Researcher: The target is tubulin polymerization-promoting protein family member 3: MAENSDITSLEDSFRKFAIYGDTKATGQEMTGKNWSKLCKDCKVNDGKAITGTDVDIVFSKVKAKSARVITYEEFTKALEELSAKRFKGKSKEEAYEAICKLVAGKEPVSAGITV

The starting nanobody, numbered sequentially along its chain, is: EVQLVESGGGVVQPGGSLRLSCAASGFTFYRYYMHWVRQAPGKGPEWVSSIGLFSHIIKYADSVKGRFTISRDNSKNTLYLQMNSLRPEDTALYYCARTLMYLSRSELESGYFDYSSQGTLVTVSS

A model of the two together, with the target as the first chain:
């Protein structure tokens, strides 16, 4: 079986952030708080091209109207939306690939845990 | 409207080659995994090959490995299957399919595809 880390790791990263800080979470939906943490920890929010305001706006845009969470599909749309601004000068496909590489293979940074 | 329209099927002699194309429309092609599946006369579906969003993940069924090459061109919203060294047992209806998420081998063999095309017939015979 040919397994590669990039795309499998995107789904895996989604699940790891989706369950962060919530023992009851299934990993199928992500809160706005954990979405914002994902963007910060993965440097999607770089404080320059993409700010915390951009991250909050896109979450509100892609979520279902009355929902407070996003699905994996909505998450991929949010990354695509941010990619154009985060990676100006790239084609839509190239920008999406670049932002996926930022997120793939990442795990939540745990507050208060020192190795 | 989601559409997957394949082409390139036909009749070819053993040892010959064909290239299948699958044109996608109605969705954002580069966000999806793409797959080729075939169904021989009187048989169930058989997964053939899969390709990831950026062509970085590529898988083949053992029966076609080394002879078939899957590829995609995201700028043209098109999936391809280059079939070389064709054998009579490759005779089948070939169709393309998409998934949003990565599928395990068992899920691929069980047909958990989001959407599948109608298919194009490939016949390998003398």
């Amino acid at each position: 079986m040919a397994e590669n880390s990039d795309i499998t790791s995107l789904e895996d990263s989604f699940r790891k952030f989706a369950i962060y800080g919530d023992t009851k979470a299934t990993g199928q939906e992500m809160t706005g708080k954990n979405w914002s943490k994902l963007c910060k920890d993965c440097k999607v929010n770089d404080g320059k091209a993409i700010t915390g305001t951009d991250v909050d706006i896109v979450f509100s845009k892609v979520k279902a109207k009355s929902a407070r969470v996003i699905t994996y599909e909505e998450f991929t749309k949010a990354l695509e939306e941010l990619s154009a601004k985060r990676f100006k000068g790239k084609s839509k496909e190239e920008a999406y690939e670049a932002i996926c590489k930022l997120v793939a293979g990442k795990e939540p940074v745990s507050a208060g845990i020192t190795v | 409207e989601v559409q997957l329209v394949e082409s390139g099927g036909g009749v070819v002699q053993p040892g010959g080659s064909l290239r299948l194309s699958c044109a996608a429309s109605g969705f954002t092609f580069y966000r999806y995994y793409m797959h080729w599946v075939r169904q021989a006369p009187g048989k169930g579906p058989e997964w053939v090959s899969s390709i990831g969003l950026f062509s970085h993940i590529i898988k083949y069924a053992d029966s076609v490995k080394g002879r078939f090459t899957i590829s995609r061109d995201n700028s043209k919203n098109t999936l391809y299957l280059q079939m070389n060294s064709l054998r009579p047992e490759d005779t089948a209806l070939y169709y393309c399919a998409r998934t949003l998420m990565y599928l395990s081998r068992s899920e691929l063999e069980s047909g958990y595809f989001d959407y599948s095309s109608q298919g194009t017939l490939v016949t390998v015979s003398s």

Modeller: All structures and binding effects here are computed estimates, untested by experiment.

Researcher: The first variant is Tyr30→Ser/Phe54→Tyr/His56→Thr. Binder Tyr30 hydrogen-bonds to target Glu80, Phe54 rests on target Tyr96, Glu97 and Cys100, and His56 contacts target Asn4, Asp6 and Ile7. Is predicted binding stronger or weaker?

Modeller: Weaker, so the start remains our template, the best design so far. No reliable pose emerges, and the three mutations' effects cannot be separated.

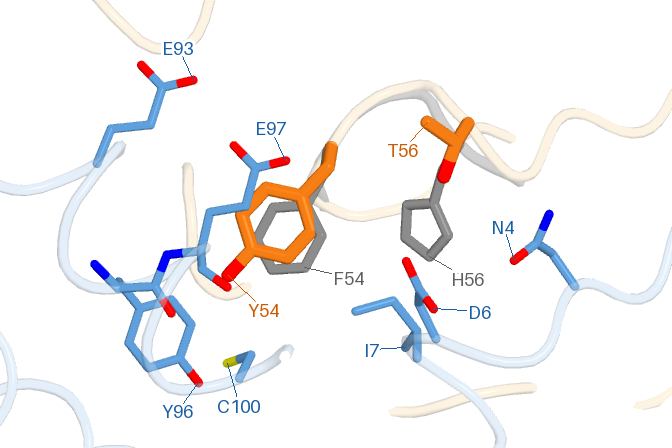
Phe54→Tyr and His56→Thr are overlaid on the template's pose, with old side chains gray, new ones orange and target residues, including Ile7 and Tyr96, blue. Each close-up shows one of several predicted models, with close polar atoms joined by dashes; a bond that most other predictions lack is treated as absent in the text.

Researcher: His56→Gly changes a binder residue that hydrogen-bonds to target Asn4 and Ile7. Is it predicted to strengthen or weaken binding?

Modeller: Neither; predicted binding stays about the same, and the template stands. Gly56 makes no lasting contact, and neighbouring Ile57 loses target Ile7. The histidine therefore seems dispensable despite its contacts.

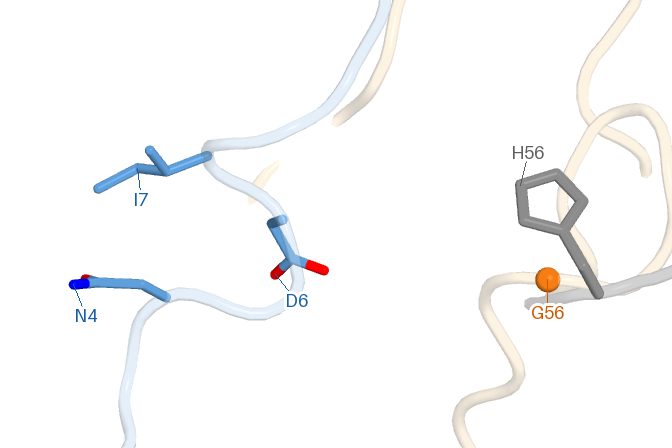
His56→Gly is shown beside target Asn4, Asp6 and Ile7.

Researcher: Take Tyr30→Asp/Lys59→Leu/Arg105→Phe. Binder Tyr30 lies against target Glu80, Lys92, Glu93 and Tyr96, Lys59 grazes the target's N-terminus, and Arg105 has no stable partner. How does this fare against the template?

Modeller: It fares far worse in the predictions, with no dependable pose. Aspartate may be repelled by the two glutamates, though the other mutations could contribute.

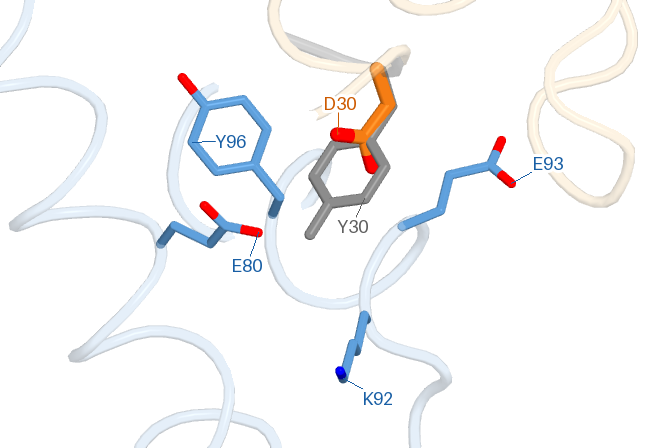
Tyr30→Asp is overlaid on the template's pose near target Glu80, Lys92, Glu93 and Tyr96.

Researcher: In His56→Ser/Leu100→Gln/Met101→Tyr, the original histidine meets the target's N-terminal loop, the leucine its Tyr72 and Glu73, and the methionine its Glu11 and Tyr72. What does this do to binding?

Modeller: It greatly impairs predicted binding and leaves the pose uncertain. Since position 56 tolerates glycine, disturbed packing around target Tyr72 is the likelier cause.

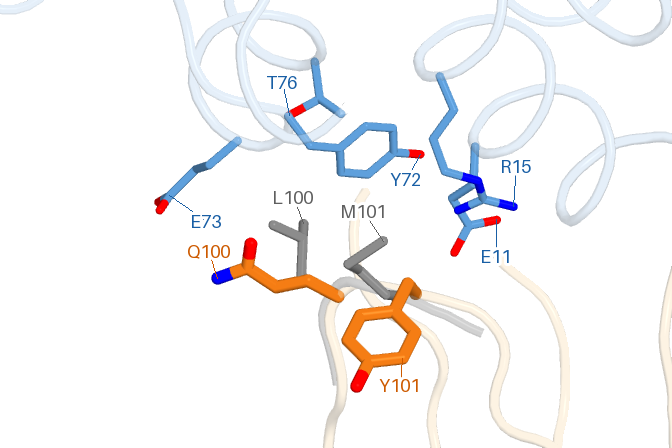
Met101→Tyr and Leu100→Gln are placed on the template's pose by target Glu11, Tyr72 and Glu73.

Researcher: Binder Lys59 only brushes target Met1 and Ala2. What is the prediction for complex formation with Lys59→Phe?

Modeller: It is predicted to be disfavoured, and the binder cannot be placed with confidence. The lysine's marginal contacts do not explain this.

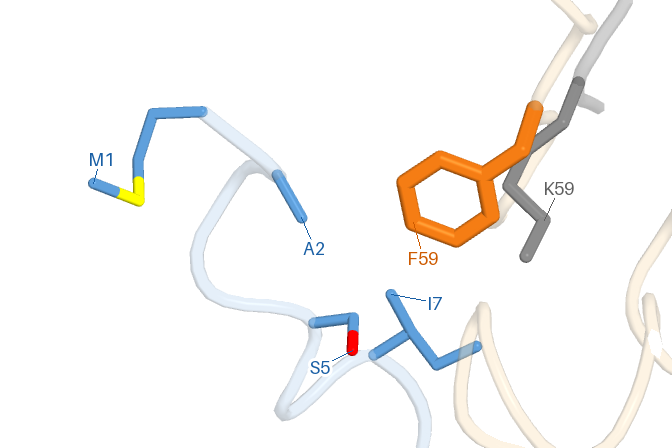
Lys59→Phe appears with target Met1, Ala2, Ser5 and Ile7.

Researcher: Tyr30→Arg/Phe54→Tyr/Arg105→Thr changes two binder rings that touch target Tyr96, plus an arginine without steady contacts. Tighter or looser binding?

Modeller: Much looser, as modelled, with no trustworthy pose. Arginine might seem suited to the target's glutamates near binder position 30, but ring packing may matter more. This combination cannot settle that.

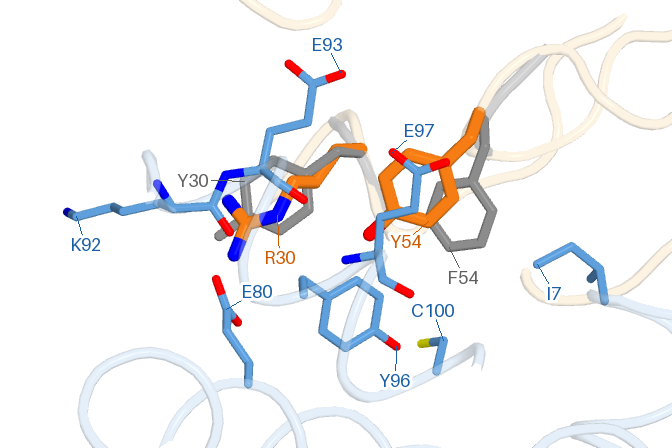
Phe54→Tyr and Tyr30→Arg are superimposed on the template's pose near target Glu80, Glu93, Tyr96 and Glu97.

Researcher: Next is Tyr30→Arg/His56→Met/Ile57→Thr. Binder Tyr30 sits against the target's helices, while His56 and Ile57 both touch target Asn4 and Ile7. Stronger or weaker?

Modeller: Much weaker by prediction, and the new contacts are unresolved. Losing the ring at position 30 is a plausible cause, but no mutation is isolated here.

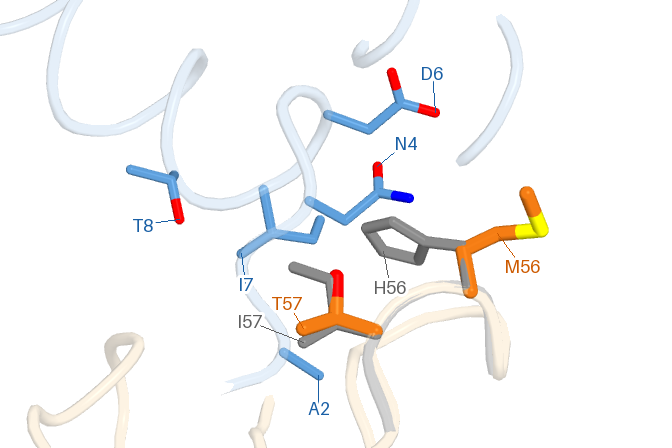
His56→Met and Ile57→Thr are overlaid on the template's pose beside target Asn4, Asp6 and Ile7.

Researcher: Binder Phe54 rests on target Tyr96, Glu97 and Cys100. Is Phe54→Met alone predicted to strengthen or weaken binding?

Modeller: It is predicted to weaken it greatly, with no convincing pose. Methionine is also hydrophobic, so this helical surface probably needs something more specific, such as a flat, rigid ring.

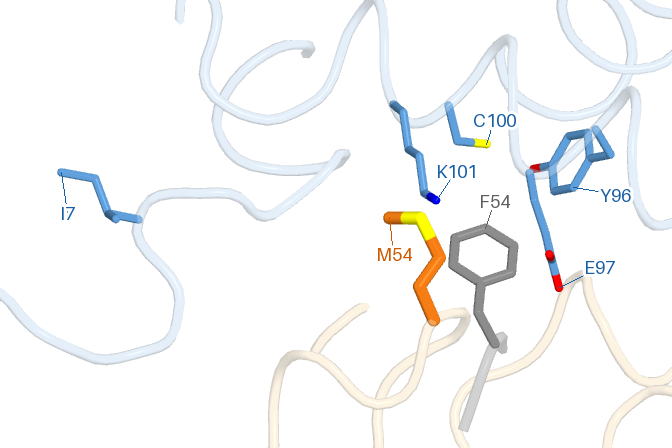
Phe54→Met is shown against target Tyr96, Glu97 and Cys100.

Researcher: Binder Arg31 forms a salt bridge with target Glu80, hydrogen-bonds to Thr76 and leans on Lys77 and Tyr96. How does Arg31→Ile compare with the template?

Modeller: It is predicted to fare far worse, and its placement is unclear. Isoleucine's short, nonpolar side chain can supply neither the salt bridge nor the hydrogen bond, which likely explains the loss.

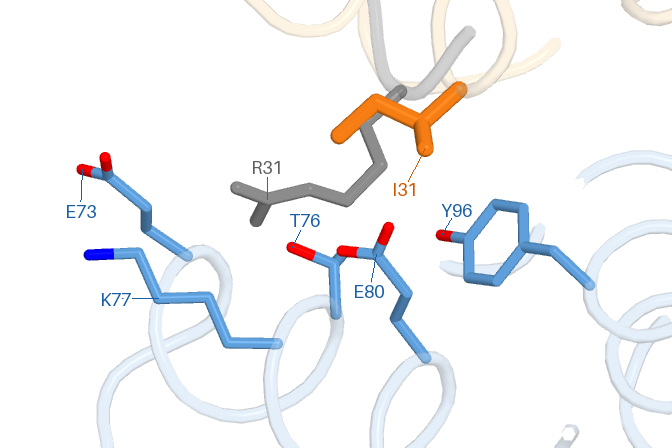
Arg31→Ile appears among target Thr76, Lys77, Glu80 and Tyr96.

Researcher: Arg31→His/Leu100→Trp/Met101→Tyr replaces that same arginine and the two binder residues on target Tyr72. What happens to binding?

Modeller: Computed binding is severely impaired, with no reliable geometry. Histidine is shorter than arginine and mostly neutral, and the two bulky rings may crowd target Tyr72. Any of these could be responsible.

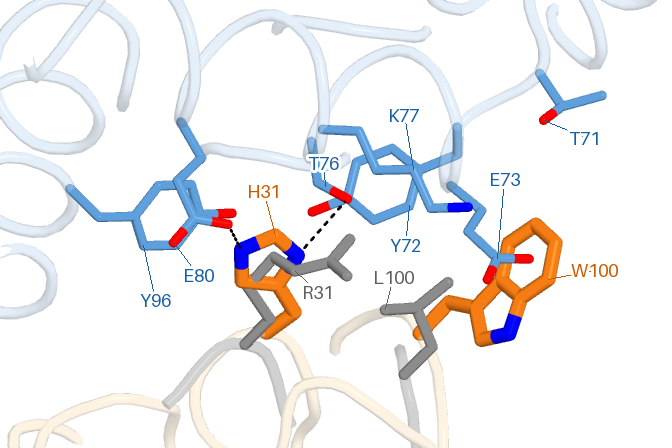
Arg31→His and Leu100→Trp are drawn with target Tyr72, Glu73, Thr76 and Glu80.

Researcher: Tyr30→Phe removes the hydroxyl from a binder residue that hydrogen-bonds to target Glu80 and also touches Lys92, Glu93 and Tyr96. How should complex formation respond?

Modeller: It is predicted to be favoured, and this variant becomes the template. Phe30 keeps all four packing partners without the hydrogen bond. Binder Thr28 now reaches target Glu80, while binder His56 stops packing against target Ile7. The ring seems to be what counts, and the hydroxyl's bond may not repay the cost of shedding water.

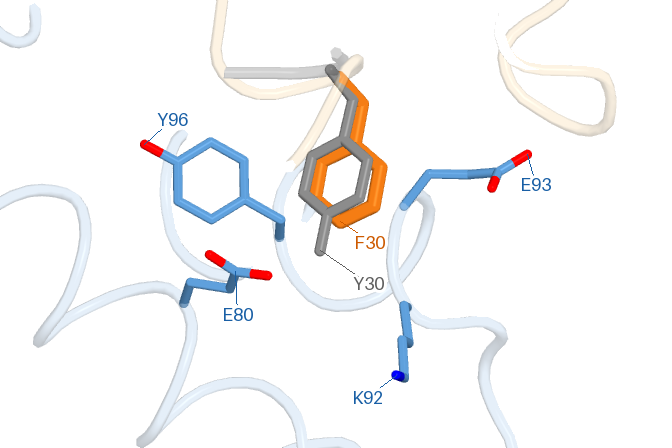
Tyr30→Phe is shown among target Glu80, Lys92, Glu93 and Tyr96.

Researcher: Phe30→Gln puts a polar amide where the binder's ring meets those four target residues. Tighter or looser?

Modeller: Far looser in the predictions, without a settled pose. Although the patch is charged, its tyrosine ring and the carbon stems of its long side chains probably prefer a broad nonpolar partner.

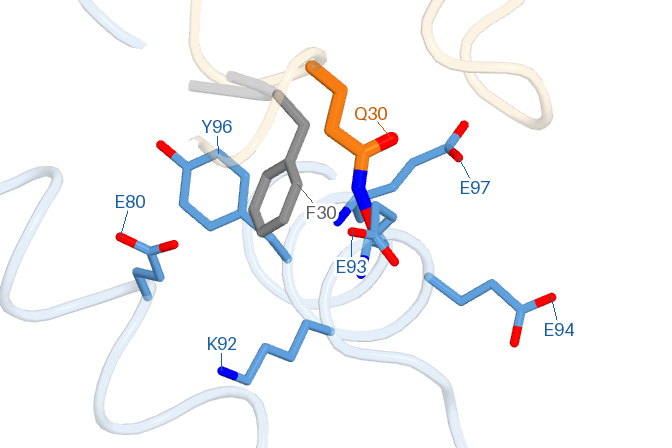
Phe30→Gln is drawn near target Glu80, Lys92, Glu93 and Tyr96.

Researcher: In the current template, binder Ile57 lies against target Asp6. Is binding stronger or weaker with Ile57→Thr?

Modeller: Stronger, as computed, so Thr57 joins Phe30 in the template. It touches target Glu3 and hydrogen-bonds to Asp6 through both backbone and side chain, while binder Phe54 gains a backbone hydrogen bond to the same aspartate. A small polar residue appears to suit this acidic loop. The earlier triple variant containing Thr57 probably suffered from its other mutations.

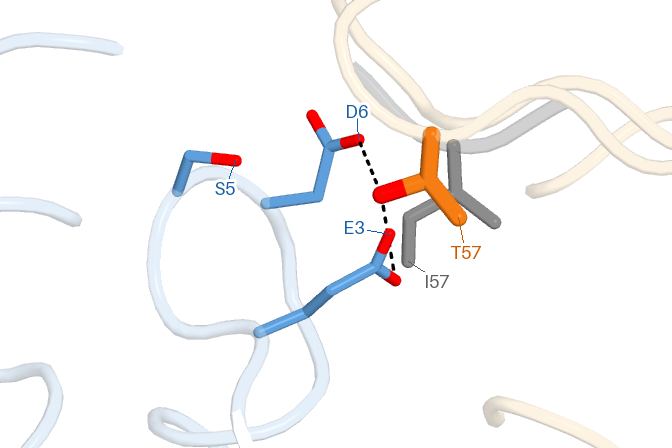
Ile57→Thr appears beside target Glu3, Ser5 and Asp6.

Researcher: Binder Leu100 sits on target Tyr72 and Glu73. Should Leu100→Thr strengthen or weaken binding?

Modeller: It is predicted to weaken it. Thr100 keeps both partners, and binder Tyr32 even gains packing and a hydrogen bond with target Glu73. The contacts alone do not explain the drop, though leucine may cover the tyrosine ring better.

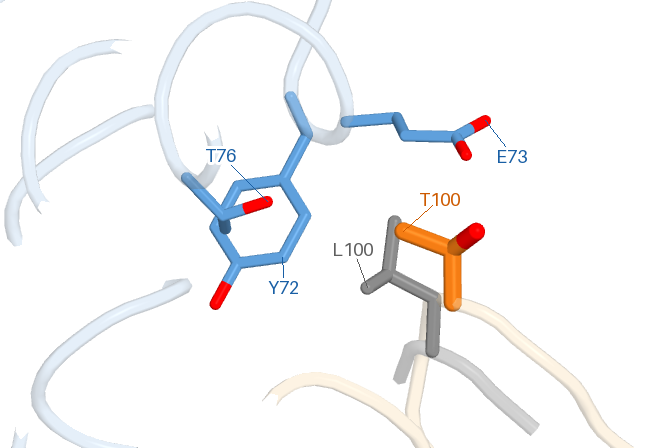
Leu100→Thr is shown with target Tyr72, Glu73 and Thr76.

Researcher: Phe30→His/Phe54→Thr/Leu100→Asn replaces both binder rings on target Glu93 and Tyr96, and the leucine on target Tyr72. How does it fare?

Modeller: Far worse than the template, by prediction, and no pose is credible. Making three nonpolar residues more polar probably removes important packing, though their shares are unknown.

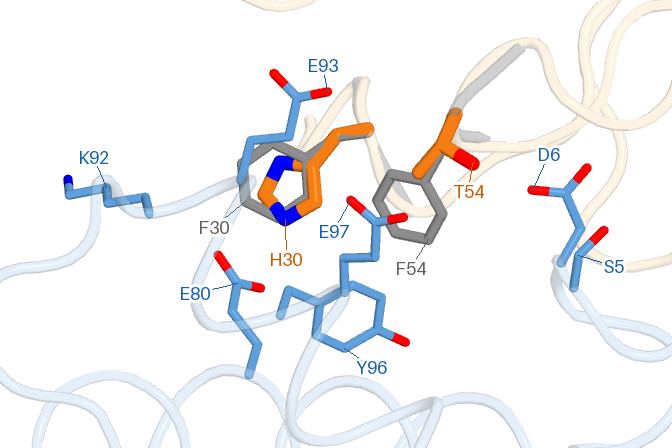
Phe54→Thr and Phe30→His are laid over the template's pose near target Glu80, Glu93, Tyr96 and Glu97.

Researcher: Consider Gly52→Asp/Met101→Arg/Tyr102→Trp. Binder Gly52 skims target Asp6, Met101 rests on target Glu11 and Tyr72, and Tyr102 has a backbone hydrogen bond to that glutamate. What does this do to binding?

Modeller: It enhances predicted binding, and all three mutations enter the template. Arg101 keeps methionine's partners and adds a salt bridge to target Glu11. Trp102 trades the hydrogen bond for packing on target Thr8, which binder Tyr33 and Thr57 now also touch. Asp52 meets target Ile7 but sits near the like-charged Asp6. Binder Thr28 loses target Glu80, and Phe54 loses its backbone bond. The salt bridge and new packing plausibly outweigh these costs, but no single mutation can take the credit.

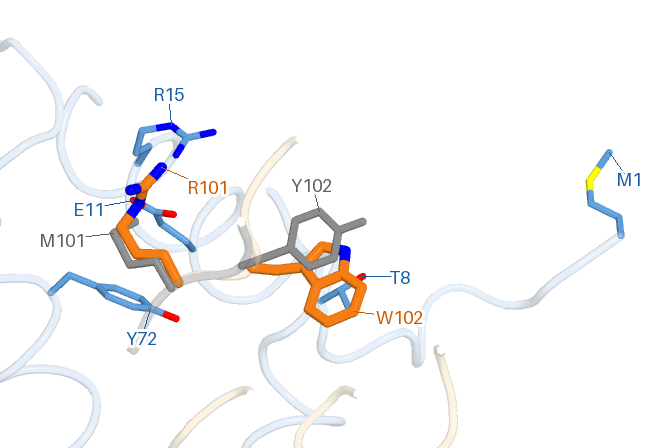
Met101→Arg and Tyr102→Trp are drawn with target Thr8, Glu11 and Tyr72.

Researcher: Arg31→Val/Leu100→Tyr/Arg101→Ala changes the binder arginines paired with target Glu80 and Glu11, and the leucine on target Tyr72. What is expected for complex formation?

Modeller: It is predicted to be strongly disfavoured, leaving the arrangement uncertain. Removing both salt bridges is a likely reason, and the larger residue at position 100 may contribute.

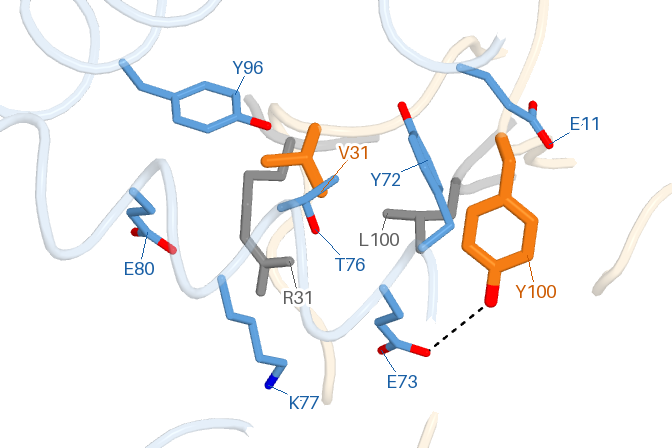
Arg31→Val and Leu100→Tyr appear near target Tyr72, Glu73, Thr76 and Glu80.

Researcher: Binder Phe54 now contacts target Ile7, Glu93, Tyr96 and Glu97. Tighter or looser after Phe54→Asn?

Modeller: Much looser, as modelled. Asn54 retains only a glancing contact with target Glu97. The small amide apparently cannot fill the space between loop and helix as the ring does.

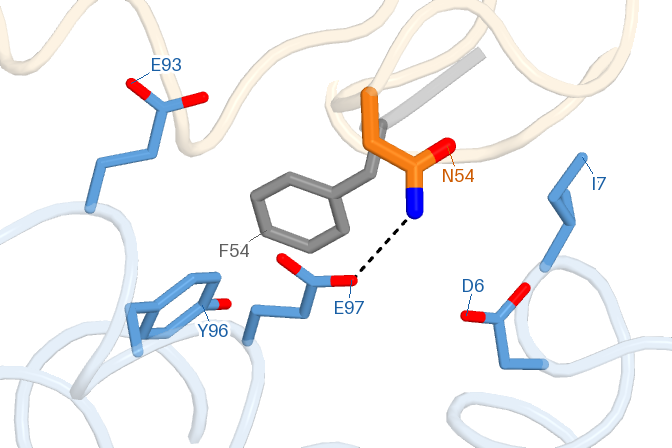
Phe54→Asn is shown with target Ile7, Glu93, Tyr96 and Glu97.

Researcher: Which design is best overall?

Modeller: The template carrying Tyr30→Phe/Gly52→Asp/Ile57→Thr/Met101→Arg/Tyr102→Trp. Its predicted binding is far better than the start's, and its interface is confidently modelled. Its sequence is: EVQLVESGGGVVQPGGSLRLSCAASGFTFFRYYMHWVRQAPGKGPEWVSSIDLFSHTIKYADSVKGRFTISRDNSKNTLYLQMNSLRPEDTALYYCARTLRWLSRSELESGYFDYSSQGTLVTVSS

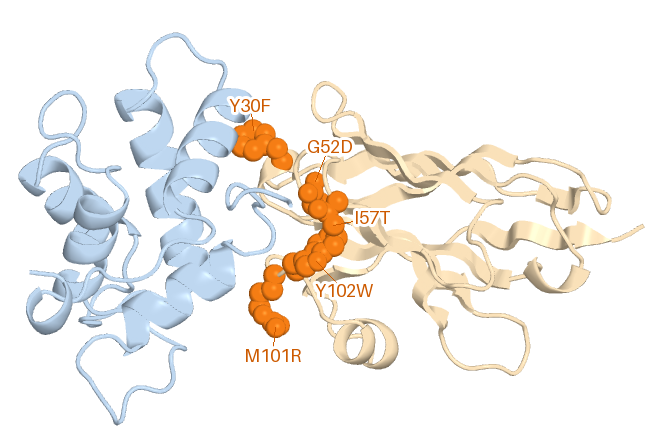
The whole final complex shows the target in pale blue and the binder in pale orange, with side chains that differ from the start as orange spheres.

Researcher: What does this target want from a binder?

Modeller: The predictions favour phenylalanines at binder positions 30 and 54 against the helical surface around target Tyr96, arginine at 31 to pair with target Glu80, and leucine at 100 over target Tyr72. Along the target's N-terminal loop they favour a small polar threonine at binder position 57, while 56 can do without a side chain. Binder Asp52, Arg101 and Trp102 are favoured as a set, meeting target Ile7, Glu11 and Thr8.

They argue against swapping either phenylalanine for a flexible or polar side chain, removing the charge at 31, shrinking Leu100 to threonine or putting phenylalanine at 59. Even on this acidic surface, the predictions favour keeping nonpolar packing alongside the salt bridges.